# Side-chain changes in a minibinder for PhnG

The target is bacterial alpha-D-ribose 1-methylphosphonate 5-triphosphate synthase subunit PhnG.

Target sequence: MTQEISPQARKGWMSLLATADEARLAALFDTLDAAPDHDWLRAPETGGVMVRGRTGATGAPFNLGEMTVTRCTLKIAGGTVGHGYVQGRSKRQAELAAKLDAMLQTDAAPEVQDKVLAPLRHEKSTARDARAAKAAATKVDFFTMVRGED

Starting binder, the first baseline: SEVEELERKVRERLEEMFGPEFAEFIMSTGSVEELRLLMSYVVDRAEENPNISPEGVEFLKRFLRPVEGAPPTPFGSKEEAYRFLERILKGM

Predicted structure:
């Protein structure tokens, strides 16, 4: 049974999965009791991104950088759709991200939250705190992982 | 046709901004929510790149801003998707 998922919640875990370390993500995925079978809607595909911007209204374009993205879309047993986006060429990481995105929209969500997302959120918060920790009253939580809000 | 001309204009603009491969990724998204997720990934990478200017990051964030109110519904057609992208691009 597919639950209605808030767009904010889904955006949050999609961002977390997109930035996870591949080896760590795979290790956490392996702790799940079972992984569903899937069919590809969009098989993993790698593409180059040239990011450009402009300075002011009349400025010339300038390069923001280049990167490689791998994306995929799958449907797991039961019909739920998952999307995966990762930096680089790792089709496995993209597949894992997409599977987890789909599972988070099903009855498997509590297990995935506990075994995969919570560890990833904690590790990201700890790393950020170790680098730029500020007053403890502003301690990092799940909301600071969503940088696209602004 | 009107739709073909719209597609060409949108694709050309996106190719200028992102190159042909990523323009195709954007053009092929099936919903506003899918587009938001994809572009949030791009913003995250740009913010973490030390060679990316704050102005460049703000440029990319404008691409996301129109998406934050939109319902998470699939596009009913490619034309609907292209018109949505055109609205974003006009605000750029």
């Amino acid at each position: 049974m597919t639950q209605e998922i808030s767009p904010q919640a889904r955006k949050g875990w999609m961002s977390l999965l997109a930035t996870a370390d591949e080896a760590r993500l795979a290790a956490l995925f392996d702790t799940l009791d079972a992984a569903p079978d899937h069919d590809w809607l969009r098989a993993p595909e790698t593409g180059g991104v040239m990011v450009r911007g402009r300075t002011g209204a009349t400025g010339a374009p300038f390069n923001l950088g280049e990167m490689t993205v791998t994306r995929c879309t799958l449907k797991i047993a039961g019909g739920t759709v998952g999307h995966g986006y990762v930096q680089g060429r790792s089709k496995r990481q993209a597949e894992l991200a997409a599977k987890l995105d789909a599972m988070l929209q099903t009855d498997a969500a509590p297990e995935v939250q506990d075994k995969v997302l919570a560890p990833l959120r904690h590790e990201k918060s700890t790393a950020r705190d170790a680098r730029a920790a500020k007053a403890a009253a502003t301690k990092v939580d799940f909301f600071t992982m969503v940088r696209g809000e602004d | 046709s009107e739709v073909e001309e719209l597609e060409r204009k949108v694709r050309e603009r996106l190719e200028e901004m992102f190159g042909p491969e990523f323009a195709e990724f954007i053009m092929s998204t099936g919903s506003v929510e899918e587009l938001r997720l994809l572009m949030s990934y791009v913003v995250d990478r740009a913010e973490e790149n030390p060679n990316i200017s704050p102005e460049g990051v703000e440029f990319l964030k404008r691409f996301l801003r129109p998406v934050e109110g939109a319902p998470p519904t699939p596009f009913g057609s490619k034309e609907e998707a292209y018109r949505f992208l055109e609205r974003i691009l006009k605000g750029m």

All structures and binding effects here are computed, not measured.

## Mutant 1

Together, Glu21Ile, Arg45Pro and Gly56Asn would impair recognition of the target. True?

Result: True, predicted recognition is severely impaired. No reliable bound structure emerges. In the baseline, binder Arg45 lies in helix 3 against target Met67 and Gln87; proline probably shrinks that contact and distorts the helix.

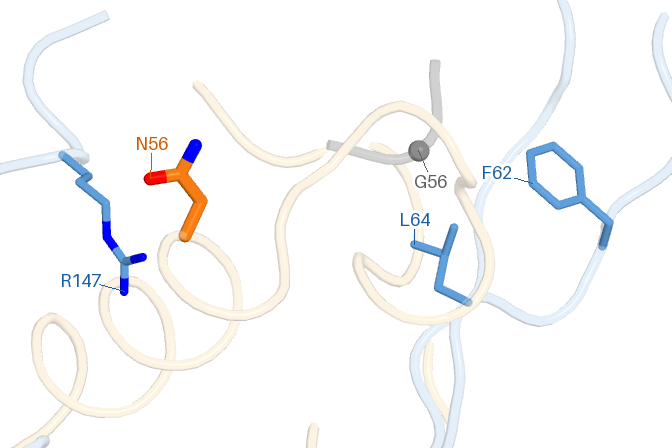
Gly56Asn overlaid on the baseline near target Phe62 and Leu64, with the old side chain gray, the new orange and target residues blue. Only one of the repeated predictions is pictured each time, with dashes for its possible hydrogen bonds; the description keeps to bonds found in a majority of the models.

## Mutant 2

How does the Glu21Lys, Phe25Trp, Arg45Phe mutant bind compared with the baseline?

Result: It is predicted to bind far more weakly. Its placement is uncertain. Binder Phe25, in helix 2, normally covers target strand residues Glu45, Gly47, Val69 and Arg71, where tryptophan may fit poorly.

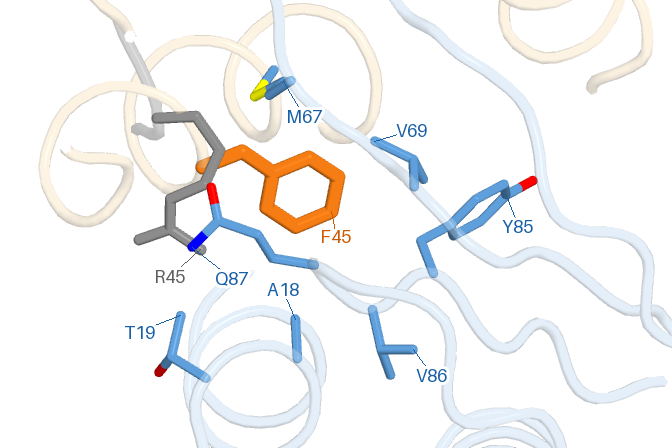
Arg45Phe beside target Met67 and Gln87.

## Mutant 3

What happens to affinity when Phe25His, Thr29Glu and Val42Leu are introduced?

Result: Predicted affinity falls sharply. Without a dependable complex, the reasons are inferred: histidine makes the binder's position 25 contact more polar, while leucine may crowd target Met67, which binder Val42 touches.

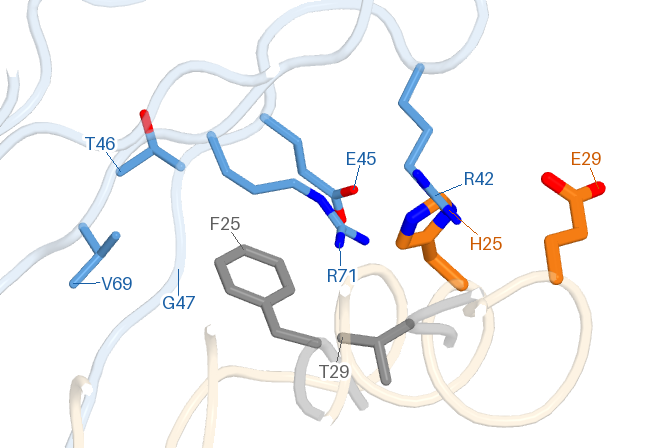
Phe25His and Thr29Glu overlaid on the baseline near target Arg42, Glu45 and Arg71.

## Mutant 4

Are Phe25Val, Tyr41Arg and Glu47Arg tolerated without loss of affinity?

Result: No, much of the predicted affinity is lost. No clear binding mode remains. Binder Tyr41, in helix 3, rests against target Ala18, Val69, Tyr85, Val86 and Gln87, a largely nonpolar patch that probably disfavors charged arginine.

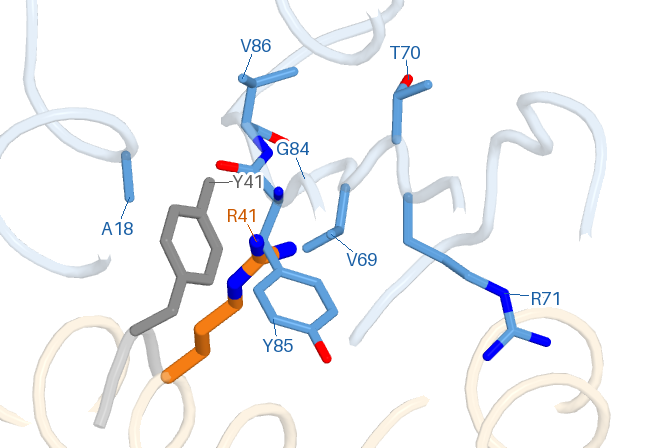
Tyr41Arg overlaid on the baseline near target Ala18, Val69 and Tyr85.

## Mutant 5

Do Glu21Gln, Tyr41Gly and Glu48Tyr make the binder stick better?

Result: No, predicted binding is much worse. The mutant cannot be placed reliably. Glycine removes the binder's Tyr41 ring and tends to loosen helices, plausibly costing more than replacing binder Glu48, which has no consistent target contact.

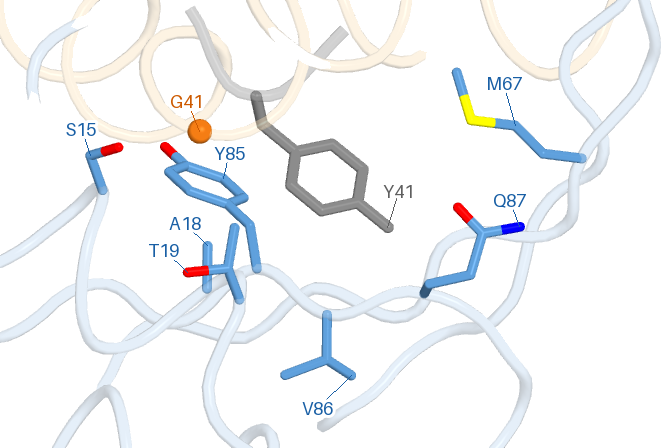
Tyr41Gly overlaid on the baseline near target Ala18, Tyr85 and Val86.

## Mutant 6

Combining Glu21Gln, Phe25Val and Glu33Asp would impair recognition. True?

Result: True, computed recognition suffers greatly. The bound arrangement is unresolved. Two changes are conservative, so suspicion falls on binder Val25, probably too short to span the strands as phenylalanine does, though its effect is not isolated.

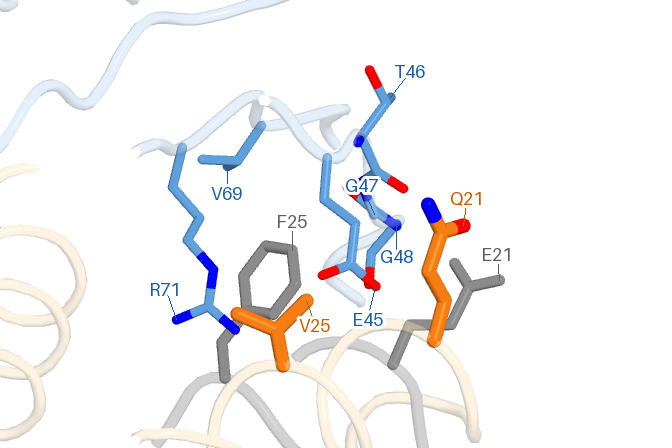
Phe25Val and Glu21Gln overlaid on the baseline near target Gly47, Gly48 and Val69.

## Mutant 7

How does the Glu48Gln, Ile52Gln, Glu68Asp mutant bind compared with the baseline?

Result: It is expected to bind much more weakly. No trustworthy complex is obtained. Of the replaced binder residues, only loop residue Ile52 consistently touches the target, at Gly65, suggesting that nonpolar packing matters there.

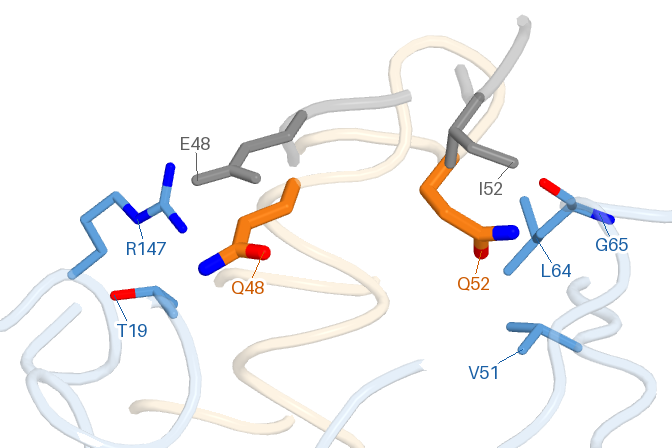
Ile52Gln and Glu48Gln overlaid on the baseline near target Thr19, Leu64 and Gly65.

## Mutant 8

What happens to affinity with Glu15Asp, Tyr41Phe and Arg45His?

Result: Predicted affinity rises sharply. In binder helix 1, Asp15 forms a salt bridge and a backbone hydrogen bond with target Arg52, whereas Glu15 has no steady partner. Binder Phe41 keeps tyrosine's packing but loses its hydrogen bonds to the backbone of target Val86 and Gln87, suggesting that the ring matters more than the hydroxyl.

Binder His45 retains target Gln87 but releases Met67. Elsewhere, binder Leu37 reaches target His83, and binder Asn49 hydrogen-bonds to target Gln87. No single change can be credited, and all three enter the new baseline.

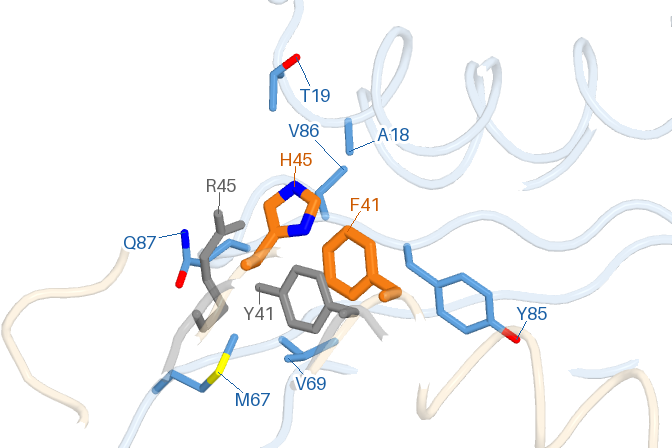
Tyr41Phe and Arg45His beside target Met67, Tyr85, Val86 and Gln87.

## Mutant 9

Are Glu34Asp, Asp44Gln and Gly56Trp tolerated without loss of affinity?

Result: No, modelled affinity drops steeply. The mutant's position is unclear. In the baseline, binder Glu34 and Asp44 form salt bridges from helix 3 to target Arg42 and Lys11, respectively. Shortening one acid and neutralizing the other may disrupt both.

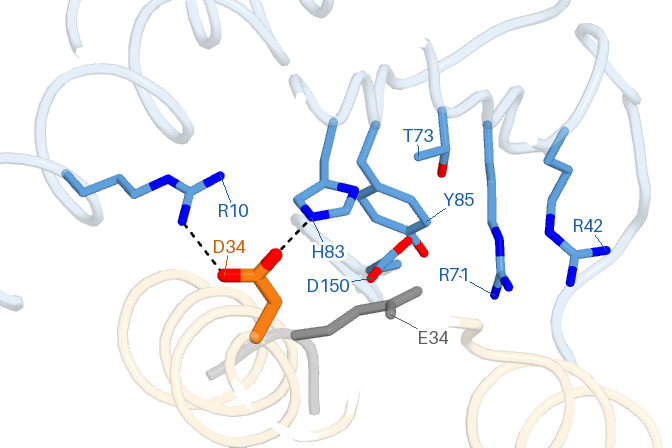
Glu34Asp beside target Arg42 and His83.

## Mutant 10

Do Glu21Leu, Leu38Tyr and Glu55Pro help the binder stick?

Result: No, predicted binding is far worse. Binder Leu21 still touches target Gly47 but cannot make glutamate's hydrogen bond to the target Gly48 backbone. The salt bridge from binder Asp15 to target Arg52 also disappears.

These losses may outweigh the gains: binder Tyr38 adds target Arg71 to leucine's contact with target Tyr85, and binder Ser28 gains a hydrogen bond to target Arg42. Binder position 55 only grazes target Leu64 either way.

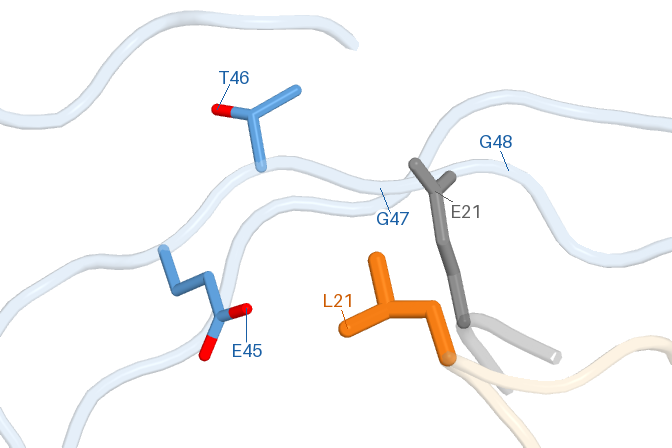
Glu21Leu beside target Gly47 and Gly48.

## Mutant 11

Together, Phe25Asn, Leu37Val and Ser53Asn would impair recognition. True?

Result: True, predicted recognition is badly impaired. No convincing complex forms. Besides removing the ring at position 25, the changes may disturb binder Leu37's packing against target Met14 and His83, and binder Ser53's hydrogen bonding to the target Leu64 backbone.

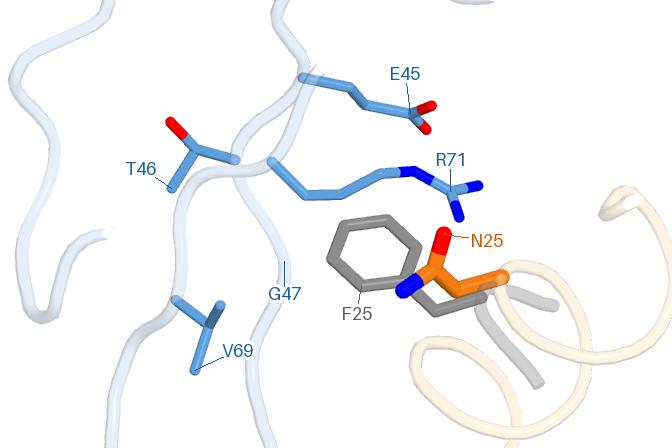
Phe25Asn overlaid on the baseline near target Glu45, Gly47 and Arg71.

## Mutant 12

How does the Phe22Met, Glu24Arg, Phe25Lys mutant bind compared with the baseline?

Result: Its computed binding is far weaker. Its orientation is unresolved. Binder helix 2 loses both the Phe22 ring, which rests on target Val49, and the Phe25 ring. The new positive charges may also repel target Arg71.

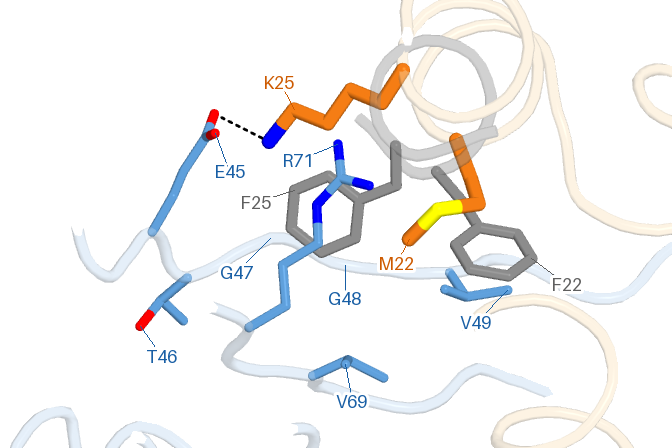
Phe25Lys and Phe22Met beside target Val49, Val69 and Arg71.

## Mutant 13

What happens to affinity with Met17Lys, Phe18Tyr and Glu34Gly?

Result: Predicted affinity falls heavily. No reliable placement is found. Glycine removes the salt bridge to target Arg42, a plausible cause. Binder Met17 and Phe18 pair with target Arg52 and Met50 through backbone atoms, so those contacts say little about side-chain preferences.

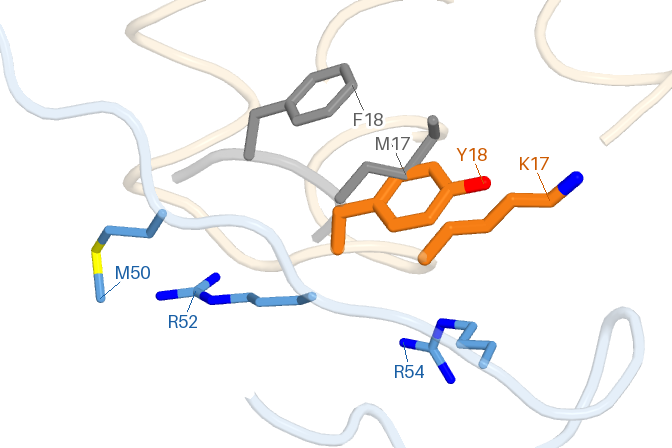
Phe18Tyr and Met17Lys overlaid on the baseline near target Met50 and Arg52.

## Mutant 14

Are Arg36Phe, His45Arg and Gly76Lys tolerated without loss of affinity?

Result: Yes, and predicted affinity even improves. Binder Arg36 has no lasting target contact, whereas Phe36 lies against Pro7 and Lys11 on a target helix. A neutral ring plausibly suits this positively charged stretch better. Restored binder Arg45 regains target Met67, while loop position 76 still has no steady partner.

Binder Leu37 and Ser40 now touch target Lys11, and binder Val42 meets target Met67, although binder Leu37 leaves target His83 and binder Phe41 leaves target Gln87. The changes' contributions cannot be separated, and this mutant becomes the baseline.

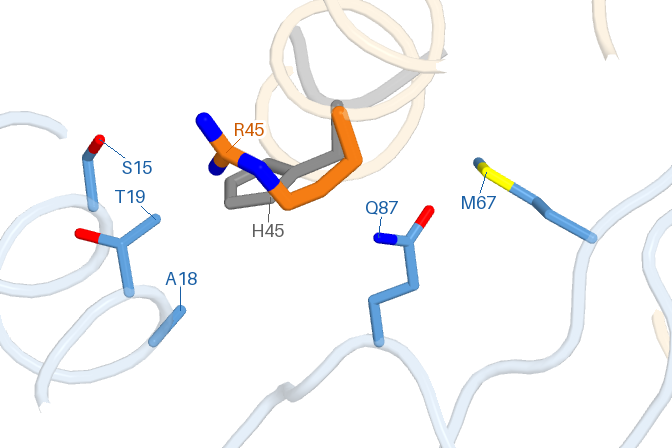
His45Arg beside target Met67 and Gln87.

## Mutant 15

Do Glu34Ala, Arg45Lys and Phe59Trp make the binder stick better?

Result: No, predicted binding is much worse. The complex is too uncertain to interpret. Alanine cannot keep the salt bridge to target Arg42, and tryptophan may crowd target Val51, which binder Phe59 touches from helix 4.

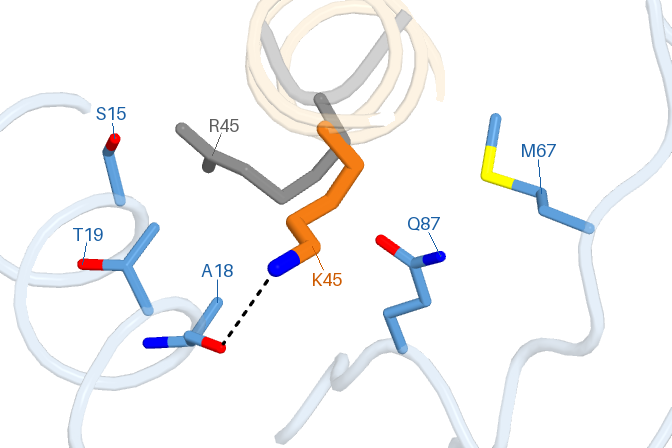
Arg45Lys beside target Met67 and Gln87.

## What the target wants

Mutant 14 is the best design, with far better predicted binding than the start. It carries Glu15Asp, Arg36Phe, Tyr41Phe and Gly76Lys.

Final sequence: SEVEELERKVRERLDEMFGPEFAEFIMSTGSVEELFLLMSFVVDRAEENPNISPEGVEFLKRFLRPVEGAPPTPFKSKEEAYRFLERILKGM

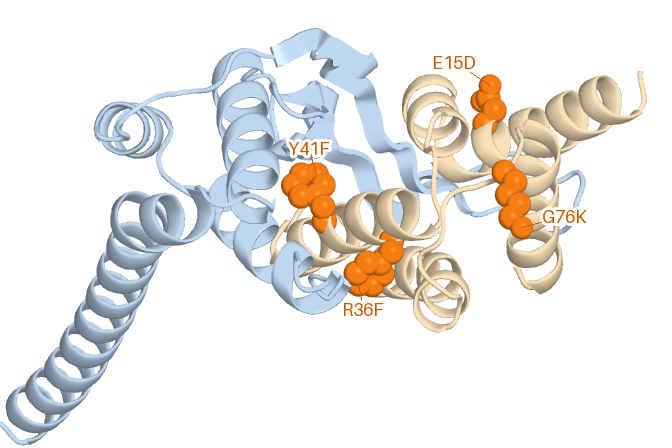
The final complex, with the target pale blue, the binder pale orange and side chains that differ from the start as orange spheres.

The predictions favor a binder that pairs its backbone at positions 17, 18 and 22 with target Arg52, Met50 and Gly48. Around this, they favor phenylalanine at binder positions 22, 25, 36 and 41, and nonpolar packing from Leu37, Leu38 and Ile52. Acids at binder positions 15, 33, 34 and 44 complement target Arg52, Arg10, Arg42 and Lys11, while binder Glu21 hydrogen-bonds to the target backbone. Both arginine and histidine at binder position 45 appear in improved designs.

The predictions disfavor replacing binder Glu21, Phe25 or Glu34, removing the ring at 41, or putting proline within helix 3. Because each mutant combines several changes, these preferences for single positions remain inferences.